Side-chain replacements in a nanobody modelled against a Colletotrichum ChrR-like cupin domain-containing protein

Target sequence: MPLAPKVWIKLVKLSPETGSYTVIVRAEKGGVLPRHRHIESAEIYVIRGDGKHPQTGHFAQGDYVSERKGAVHDPLVFEDEVEMFMMSNGPSAFIDDEGRDLFLMDVPMLQHLADSTSEATCLCEDLNIS

Starting nanobody sequence: QVQLVESGGGSVQAGGSLRLSCAASGSTSNIWFRAWFRQAPGKGREGVAVIFSGKFYADAVKGRFTISQDNAKNTLYLQMNSLKPEDTAMYYCAAQKFIYDSDDPDTVTQKTYWGQGTQVTVSS

Structure prediction before any mutation:
């Protein structure tokens, strides 16, 4: 499922009872993970690839990253292909330039996104980049 | 730079319909997120509908409002049916885009653009 320009997610597990979810994040070269805030903590394992996180520095295959509750991240540009396993203990928020919540990534959103793939909608022109 | 201009607001009786438009101009490439927000007097700005990878709606408007876009015209729409007095608010269009630094591929700027708003008033 597309999440952002050249960034996709695969649903592994949704837990409506707790609000937690598990996804595999896949990014192509030039992909951008938008600015966001972790409302609850998340645990990330880098399956393959490497990159540079704006706040925490270099990460590579085999690295484990633990994101604390409330962590805020500037946009992350992937210079190479990356695949990450992420378990999130609750929602994340996509935020504006001033940190205000625009949209939540949560169990209902992920379920709806998976169910809505039958709607033929072009959501982002950059999704078709080579 | 992106300029967003809303239109189509106005006064309507409860049960009526309105269609809002948001025309985007300027450097509109790399817009990944478009949305409608609203703000009633004395209240905070709240999300109404979002389009990015799919279409998402606030609970209060599900089944009554439809977000859509026409990429050829760079225009976002909000079809509002079965309007209620509680839908009275200033409606704002929003978009986010990524701006890449050609000299530093590690750097991207994420910018949020807002329109000036269009008033929707629903009378009983």
């Amino acid at each position: 499922m597309p999440l952002a320009p050249k960034v996709w997610i695969k649903l592994v597990k949704l837990s409506p009872e707790t609000g937690s979810y598990t996804v595999i994040v896949r990014a192509e070269k030039g992909g951008v993970l938008p600015r966001h805030r972790h409302i609850e903590s998340a645990e990330i394992y880098v399956i393959r690839g490497d990159g540079k996180h704006p706040q925490t520095g270099h990460f590579a295959q085999g690295d484990y990253v633990s994101e604390r509750k409330g962590a805020v991240h500037d946009p992350l540009v992937f210079e190479d292909e990356v695949e990450m396993f992420m378990m999130s203990n609750g929602p994340s928020a996509f935020i504006d330039d001033e940190g205000r919540d625009l949209f939540l990534m949560d169990v209902p959103m992920l379920q709806h996104l998976a169910d809505s793939t039958s709607e033929a909608t072009c959501l982002c022109e950059d999704l078709n980049i080579s | 730079q992106v300029q967003l201009v809303e239109s189509g607001g106005g006064s309507v009786q409860a049960g009526g319909s309105l269609r809002l438009s948001c025309a985007a101009s300027g450097s509109t490439s790399n817009i990944w997120f478009r949305a409608w927000f609203r703000q009633a007097p004395g209240k905070g700005r709240e999300g109404v509908a979002v389009i990015f990878s799919g279409k998402f709606y606030a609970d209060a408007v599900k089944g009554r409002f439809t977000i859509s876009q026409d990429n050829a015209k760079n225009t976002l729409y909000l079809q509002m049916n079965s309007l209620k007095p509680e839908d009275t608010a200033m409606y704002y269009c929003a978009a986010q885009k990524f701006i890449y630094d050609s000299d530093d591929p590690d750097t991207v700027t994420q910018k949020t653009y807002w329109g000036q708003g269009t008033q929707v008033t629903v009378s009983s």

The target was a ChrR-like cupin domain-containing protein from Colletotrichum. In the starting model, the binder's CDR1 and CDR2 loops covered a largely hydrophobic surface including target Leu102, Phe103 and Met109, while CDR3 reached target Pro5, Val32, Pro34 and Asp97. Numbering is sequential along each chain, rather than following an antibody scheme. All structures and outcomes were computed, and none was measured.

The first trial changed binder phenylalanine 52 to isoleucine and threonine 112 to histidine, and was predicted to weaken binding greatly. Phe52 had rested against target Phe103 and Met109, and Thr112 had hydrogen-bonded to target Asp97. No reliable complex emerged, leaving the cause unresolved, and the starting design remained the running best.

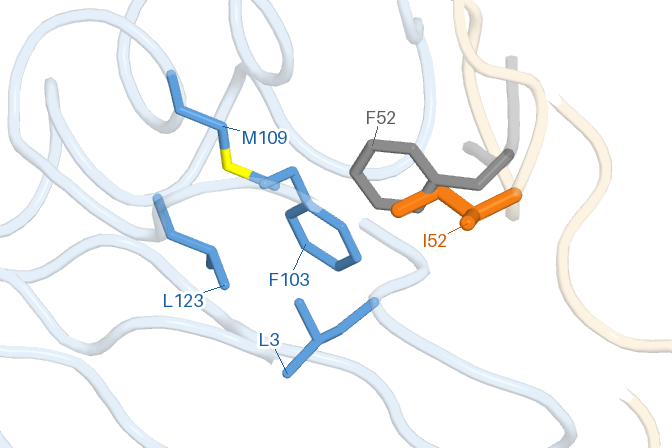
Phenylalanine 52 to isoleucine is shown near target Phe103 and Met109, with the old side chain gray, the new one orange and target residues blue. Each close-up shows one of several predicted models, with close polar atoms joined by dashes; the text counts only contacts that most of the models share.

Changing binder serine 53 to asparagine and phenylalanine 98 to tyrosine also came out far behind in the prediction. Ser53 had hydrogen-bonded to the backbone of target Pro2, and Phe98 had lain against target Pro5, Val32 and Pro34. The variant could not be placed with confidence, so neither replacement could be singled out.

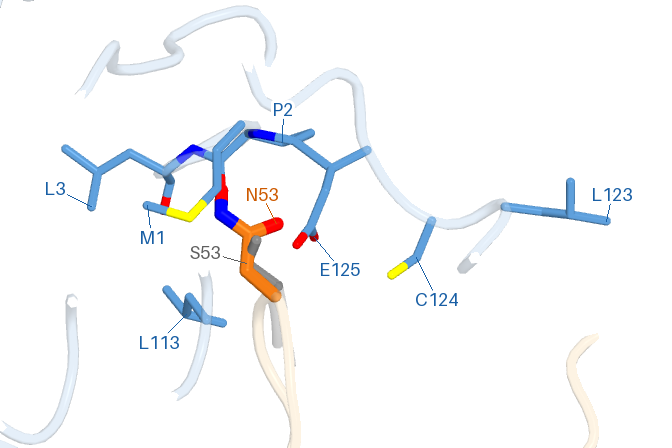
Serine 53 to asparagine is shown near target Pro2 and Leu3.

Binder phenylalanine 33 to alanine, with serine 53 to threonine, was computed to be favorable and became the running best. Thr53 kept the hydrogen bond and added packing against target Pro2 and Leu3, plausibly through its extra methyl group. Ala33 gave up the ring's contacts with target Leu102 and Phe103, although binder Trp32 now reached target Leu102. The two contributions were not separated.

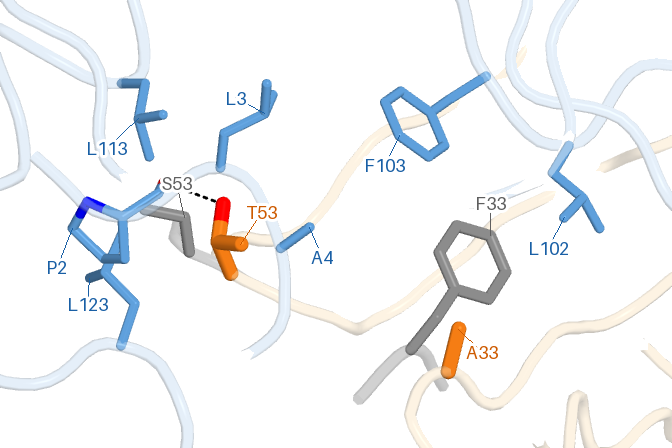
Serine 53 to threonine and phenylalanine 33 to alanine are shown with target Pro2, Leu3, Leu102 and Phe103.

Replacing binder threonine 53 with histidine and threonine 112 with tyrosine was predicted to be very harmful, and both threonines were retained. They had hydrogen-bonded to target Pro2 and Asp97, respectively. Either ring may have been too bulky, but no dependable model was obtained to show this.

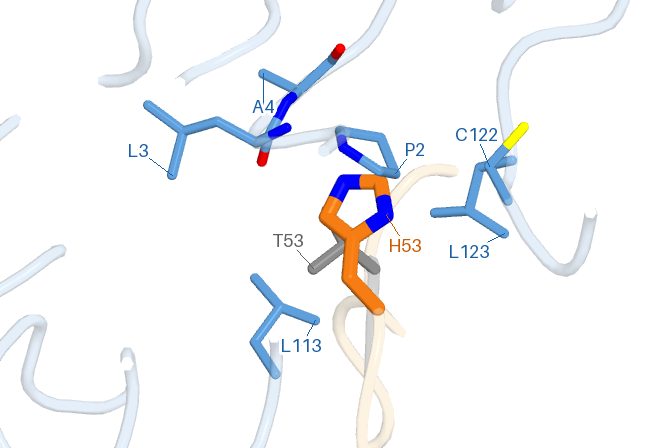
Threonine 53 to histidine is shown beside target Pro2, Leu3 and Leu113.

Binder lysine 111 to tyrosine, in CDR3, fell far behind the running best in the prediction. The lysine had only grazed target Asp97, and the variant had no well-defined binding position. So slight a contact did not explain so large a loss.

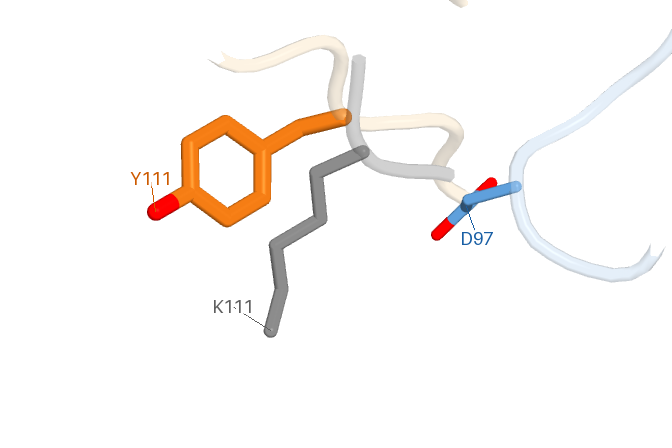
Lysine 111 to tyrosine is shown next to target Asp97.

Binder glycine 54 to isoleucine and tyrosine 100 to phenylalanine were together predicted to strengthen binding, and both were carried forward. Gly54 had scarcely reached target Leu113 and Leu123, whereas Ile54 packed against the helical Leu113. Phe100 settled against target Val32, which the tyrosine had only brushed. Both replacements offered nonpolar surface to aliphatic side chains, a likely reason for the gain.

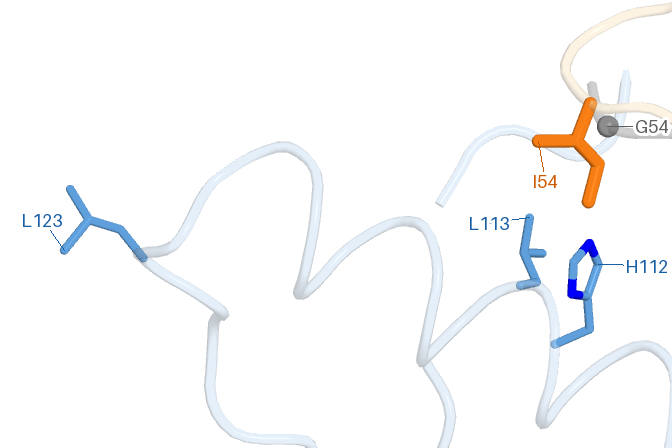
Glycine 54 to isoleucine is shown with target His112, Leu113 and Leu123.

Binder phenylalanine 56 to glutamate came out ahead in the prediction and entered the running best. The ring had contacted target Phe103 and Met109. The glutamate still lay against Phe103 and added a hydrogen bond to target His112, while binder Phe52 regained contact with target Met109. A carboxylate is a good partner for histidine, which probably suited this border between nonpolar and polar surface.

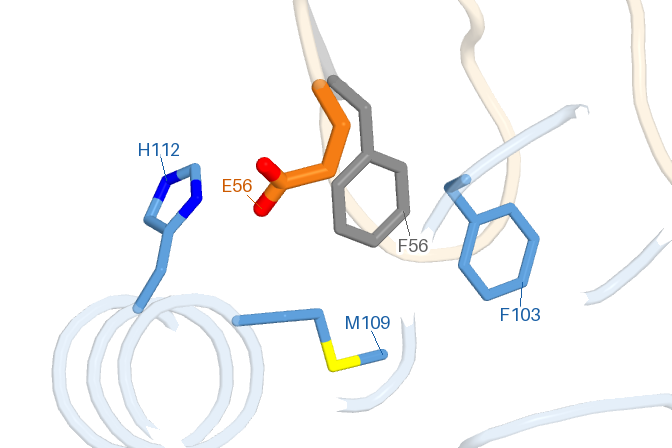
Phenylalanine 56 to glutamate is shown with target Phe103, Met109 and His112.

Changing binder valine 50 to phenylalanine was computed to be unfavorable, so the valine stayed. Val50 had touched target Phe103, and the ring reached target Leu102 as well, but binder Gln96 lost contact with target Asp96. Crowding was a possible cause, though the contacts did not establish it.

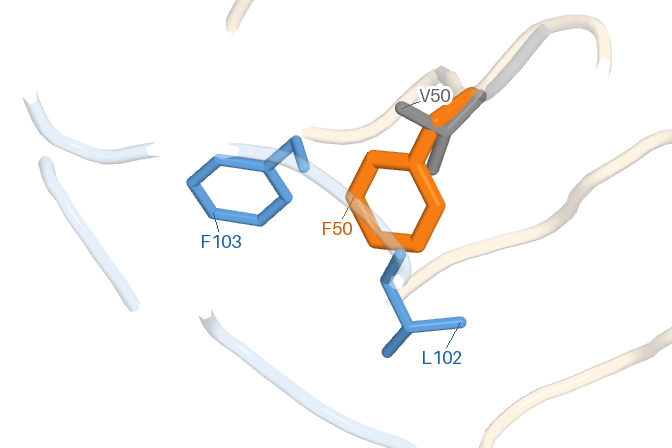
Valine 50 to phenylalanine is shown against target Leu102 and Phe103.

For binder phenylalanine 52 to tryptophan, the prediction was much weaker binding. The indole kept target Phe103 and Met109 and added target Leu3. Some contacts formed elsewhere, but binder Glu56 parted from target Phe103 and binder Phe37 from target Arg100. The larger ring may have displaced its neighbors, and Phe52 was kept.

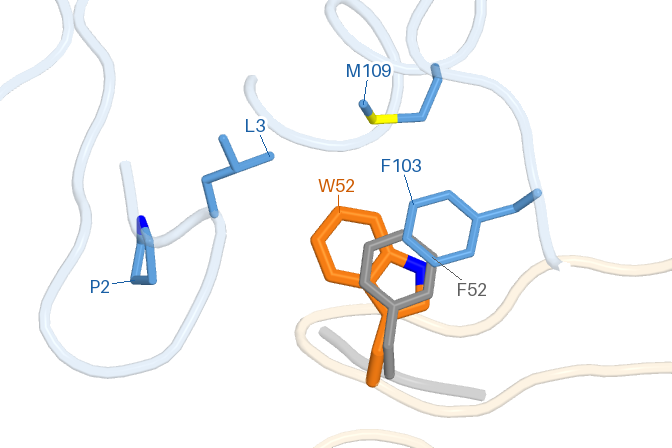
Phenylalanine 52 to tryptophan is shown with target Leu3, Phe103 and Met109.

Binder phenylalanine 98 to valine was predicted to be strongly harmful. The ring had spanned target Pro5, Val32, Pro34 and Pro75, whereas valine reached only Val32. Binder Trp32, Phe52 and Glu56 also lost contacts. Prolines stack well against aromatic rings, and valine was probably too short to substitute.

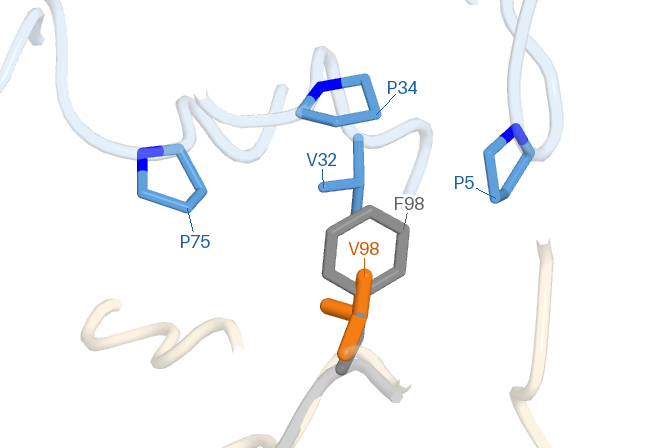
Phenylalanine 98 to valine is shown among target Pro5, Val32, Pro34 and Pro75.

Returning binder phenylalanine 100 to tyrosine came out behind in the prediction. Both rings contacted target Val32, but with tyrosine, binder Trp32 lost target Leu102 and binder Phe52 lost target Met109, despite gains elsewhere. This single replacement supported keeping phenylalanine, perhaps because a hydroxyl was poorly suited to the nonpolar surroundings.

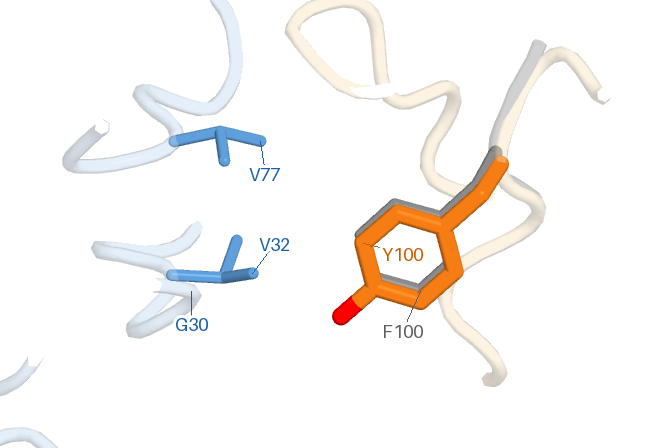
Phenylalanine 100 to tyrosine is shown near target Val32 and Val77.

Binder isoleucine 51 to tryptophan, with lysine 55 to serine, was computed to be helpful and gave a new running best. Ile51 had made no lasting contact, whereas Trp51 packed against target Leu123. Ser55 hydrogen-bonded through its backbone to target His112, which the lysine had hardly met. Binder Asn30 also engaged target Leu127 and Asn128. The pair may thus have helped hold the target's C-terminal segment, although neither was tested alone.

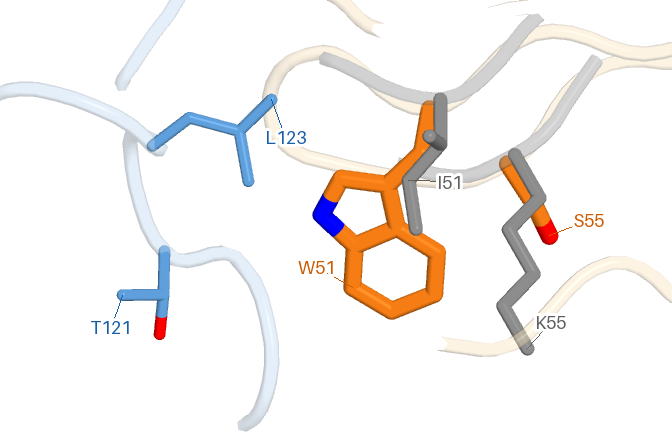
Isoleucine 51 to tryptophan and lysine 55 to serine are shown with target Thr121 and Leu123.

Changing binder threonine 53 to histidine and phenylalanine 100 to valine was predicted to weaken binding sharply. His53 touched target Pro2, Leu3 and Leu123 but lost the threonine's hydrogen bonds to the backbones of target Pro2 and Thr121. Phe100 had contacted target Val32, Val77, Leu127 and Ile129, while Val100 made no stable contact. Binder Asn30 also let go, suggesting that the pair had loosened the target's C-terminal segment.

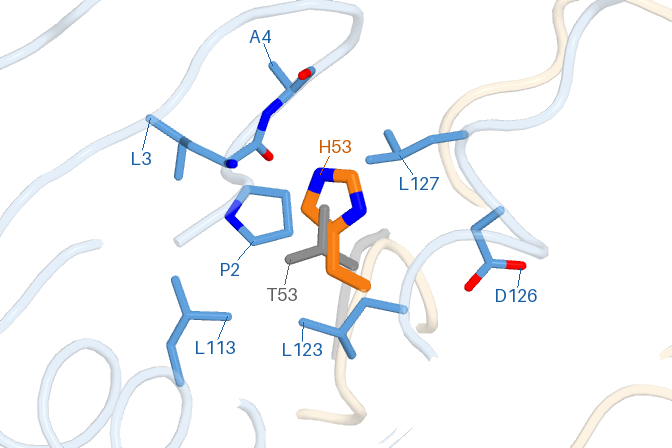
Threonine 53 to histidine is shown with target Pro2, Leu3 and Leu123.

Binder asparagine 30 to tyrosine, with phenylalanine 98 to tyrosine, was computed to be highly unfavorable. Asn30 had packed against target Leu127 and Asn128 and hydrogen-bonded to the latter's backbone, while Phe98 had covered target Pro5, Val32 and Pro34. No trustworthy arrangement was found. Both designs carrying Tyr98 behaved this way, but each had a second replacement.

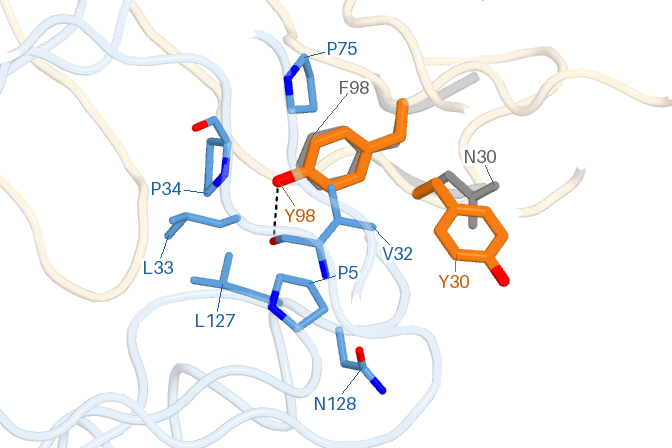
Phenylalanine 98 to tyrosine and asparagine 30 to tyrosine are shown with target Pro5, Val32, Pro34, Leu127 and Asn128.

Shortening binder asparagine 30 to serine was predicted to be harmful. The serine kept none of the contacts with target Leu127 and Asn128. Binder Trp51 also lost target Leu123, and binder Thr53 lost its backbone hydrogen bond with target Thr121. The amide's reach and hydrogen bonding probably helped secure this whole segment, and Asn30 was retained.

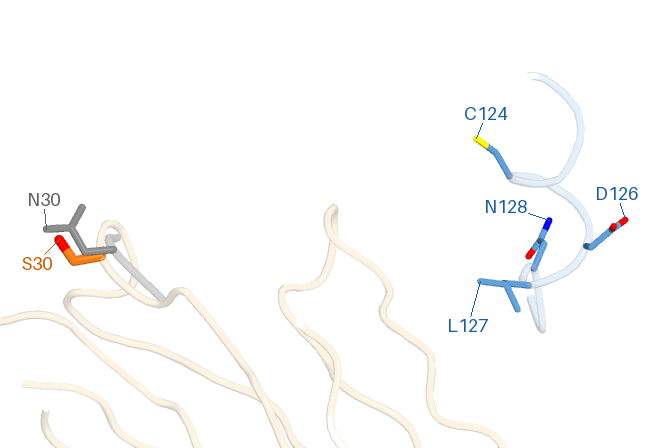
Asparagine 30 to serine is shown beside target Leu127 and Asn128.

Binder asparagine 30 to tyrosine, with glutamine 110 to tyrosine, came out far behind in the prediction. Asn30 had hydrogen-bonded to the backbone of target Asn128, and Gln110 to those of target Arg35 and Ile95. Losing either amide could have mattered, but the complex was too uncertain to tell.

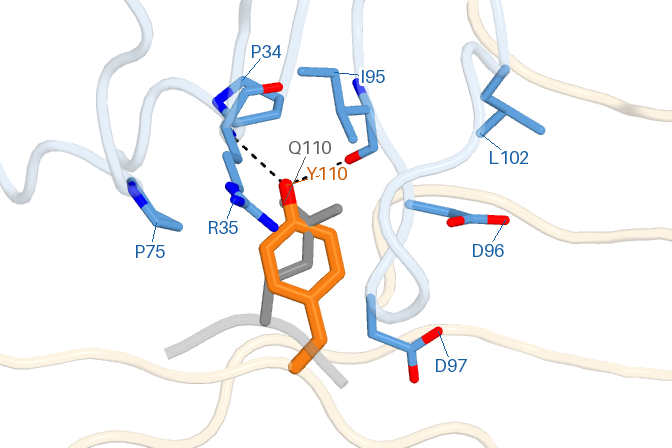
Glutamine 110 to tyrosine is shown with target Arg35, Pro75 and Ile95.

The best design overall came from the twelfth trial and carried Ala33, Trp51, Thr53, Ile54, Ser55, Glu56 and Phe100. It was predicted to bind far better than the starting nanobody, with a confidently modelled interface.

Final nanobody sequence: QVQLVESGGGSVQAGGSLRLSCAASGSTSNIWARAWFRQAPGKGREGVAVWFTISEYADAVKGRFTISQDNAKNTLYLQMNSLKPEDTAMYYCAAQKFIFDSDDPDTVTQKTYWGQGTQVTVSS

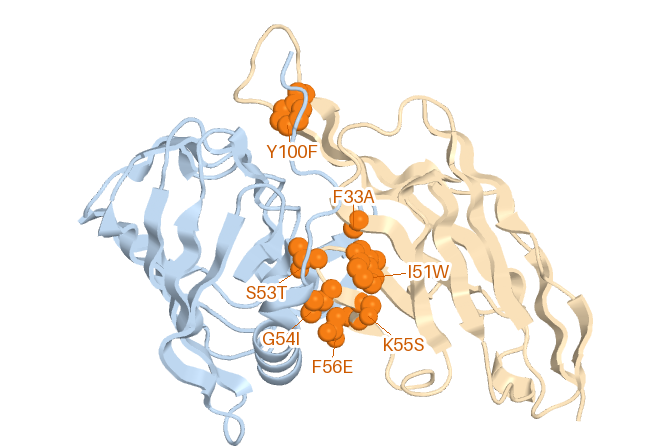
The whole final complex is shown with the target pale blue, the binder pale orange and side chains that differ from the start as orange spheres.

Against this target, the predictions favored well-fitted nonpolar side chains: binder Phe52 and the smaller Val50 against target Phe103, binder Phe98 against target Pro5, Val32 and Pro34, and binder Phe100 against target Val32 and Val77. Binder Trp32 bridged the proline and Phe103 patches. Binder Trp51 on target Leu123 and binder Ile54 on target Leu113 extended the packing, although each arrived as part of a pair.

Among polar groups, the predictions favored binder Glu56 facing target His112 and binder Asn30 at the backbone of target Asn128. The preferred design also used binder Thr53, Gln110 and Thr112 to hydrogen-bond to target Pro2, Arg35 and Ile95, and Asp97, respectively. The predictions argued against larger rings at binder positions 50 and 52, shorter side chains at 30 and 98, and tyrosine at 100 or 111. Rings at binder positions 30, 53, 110 and 112 also warranted caution, though they were tested only in combinations.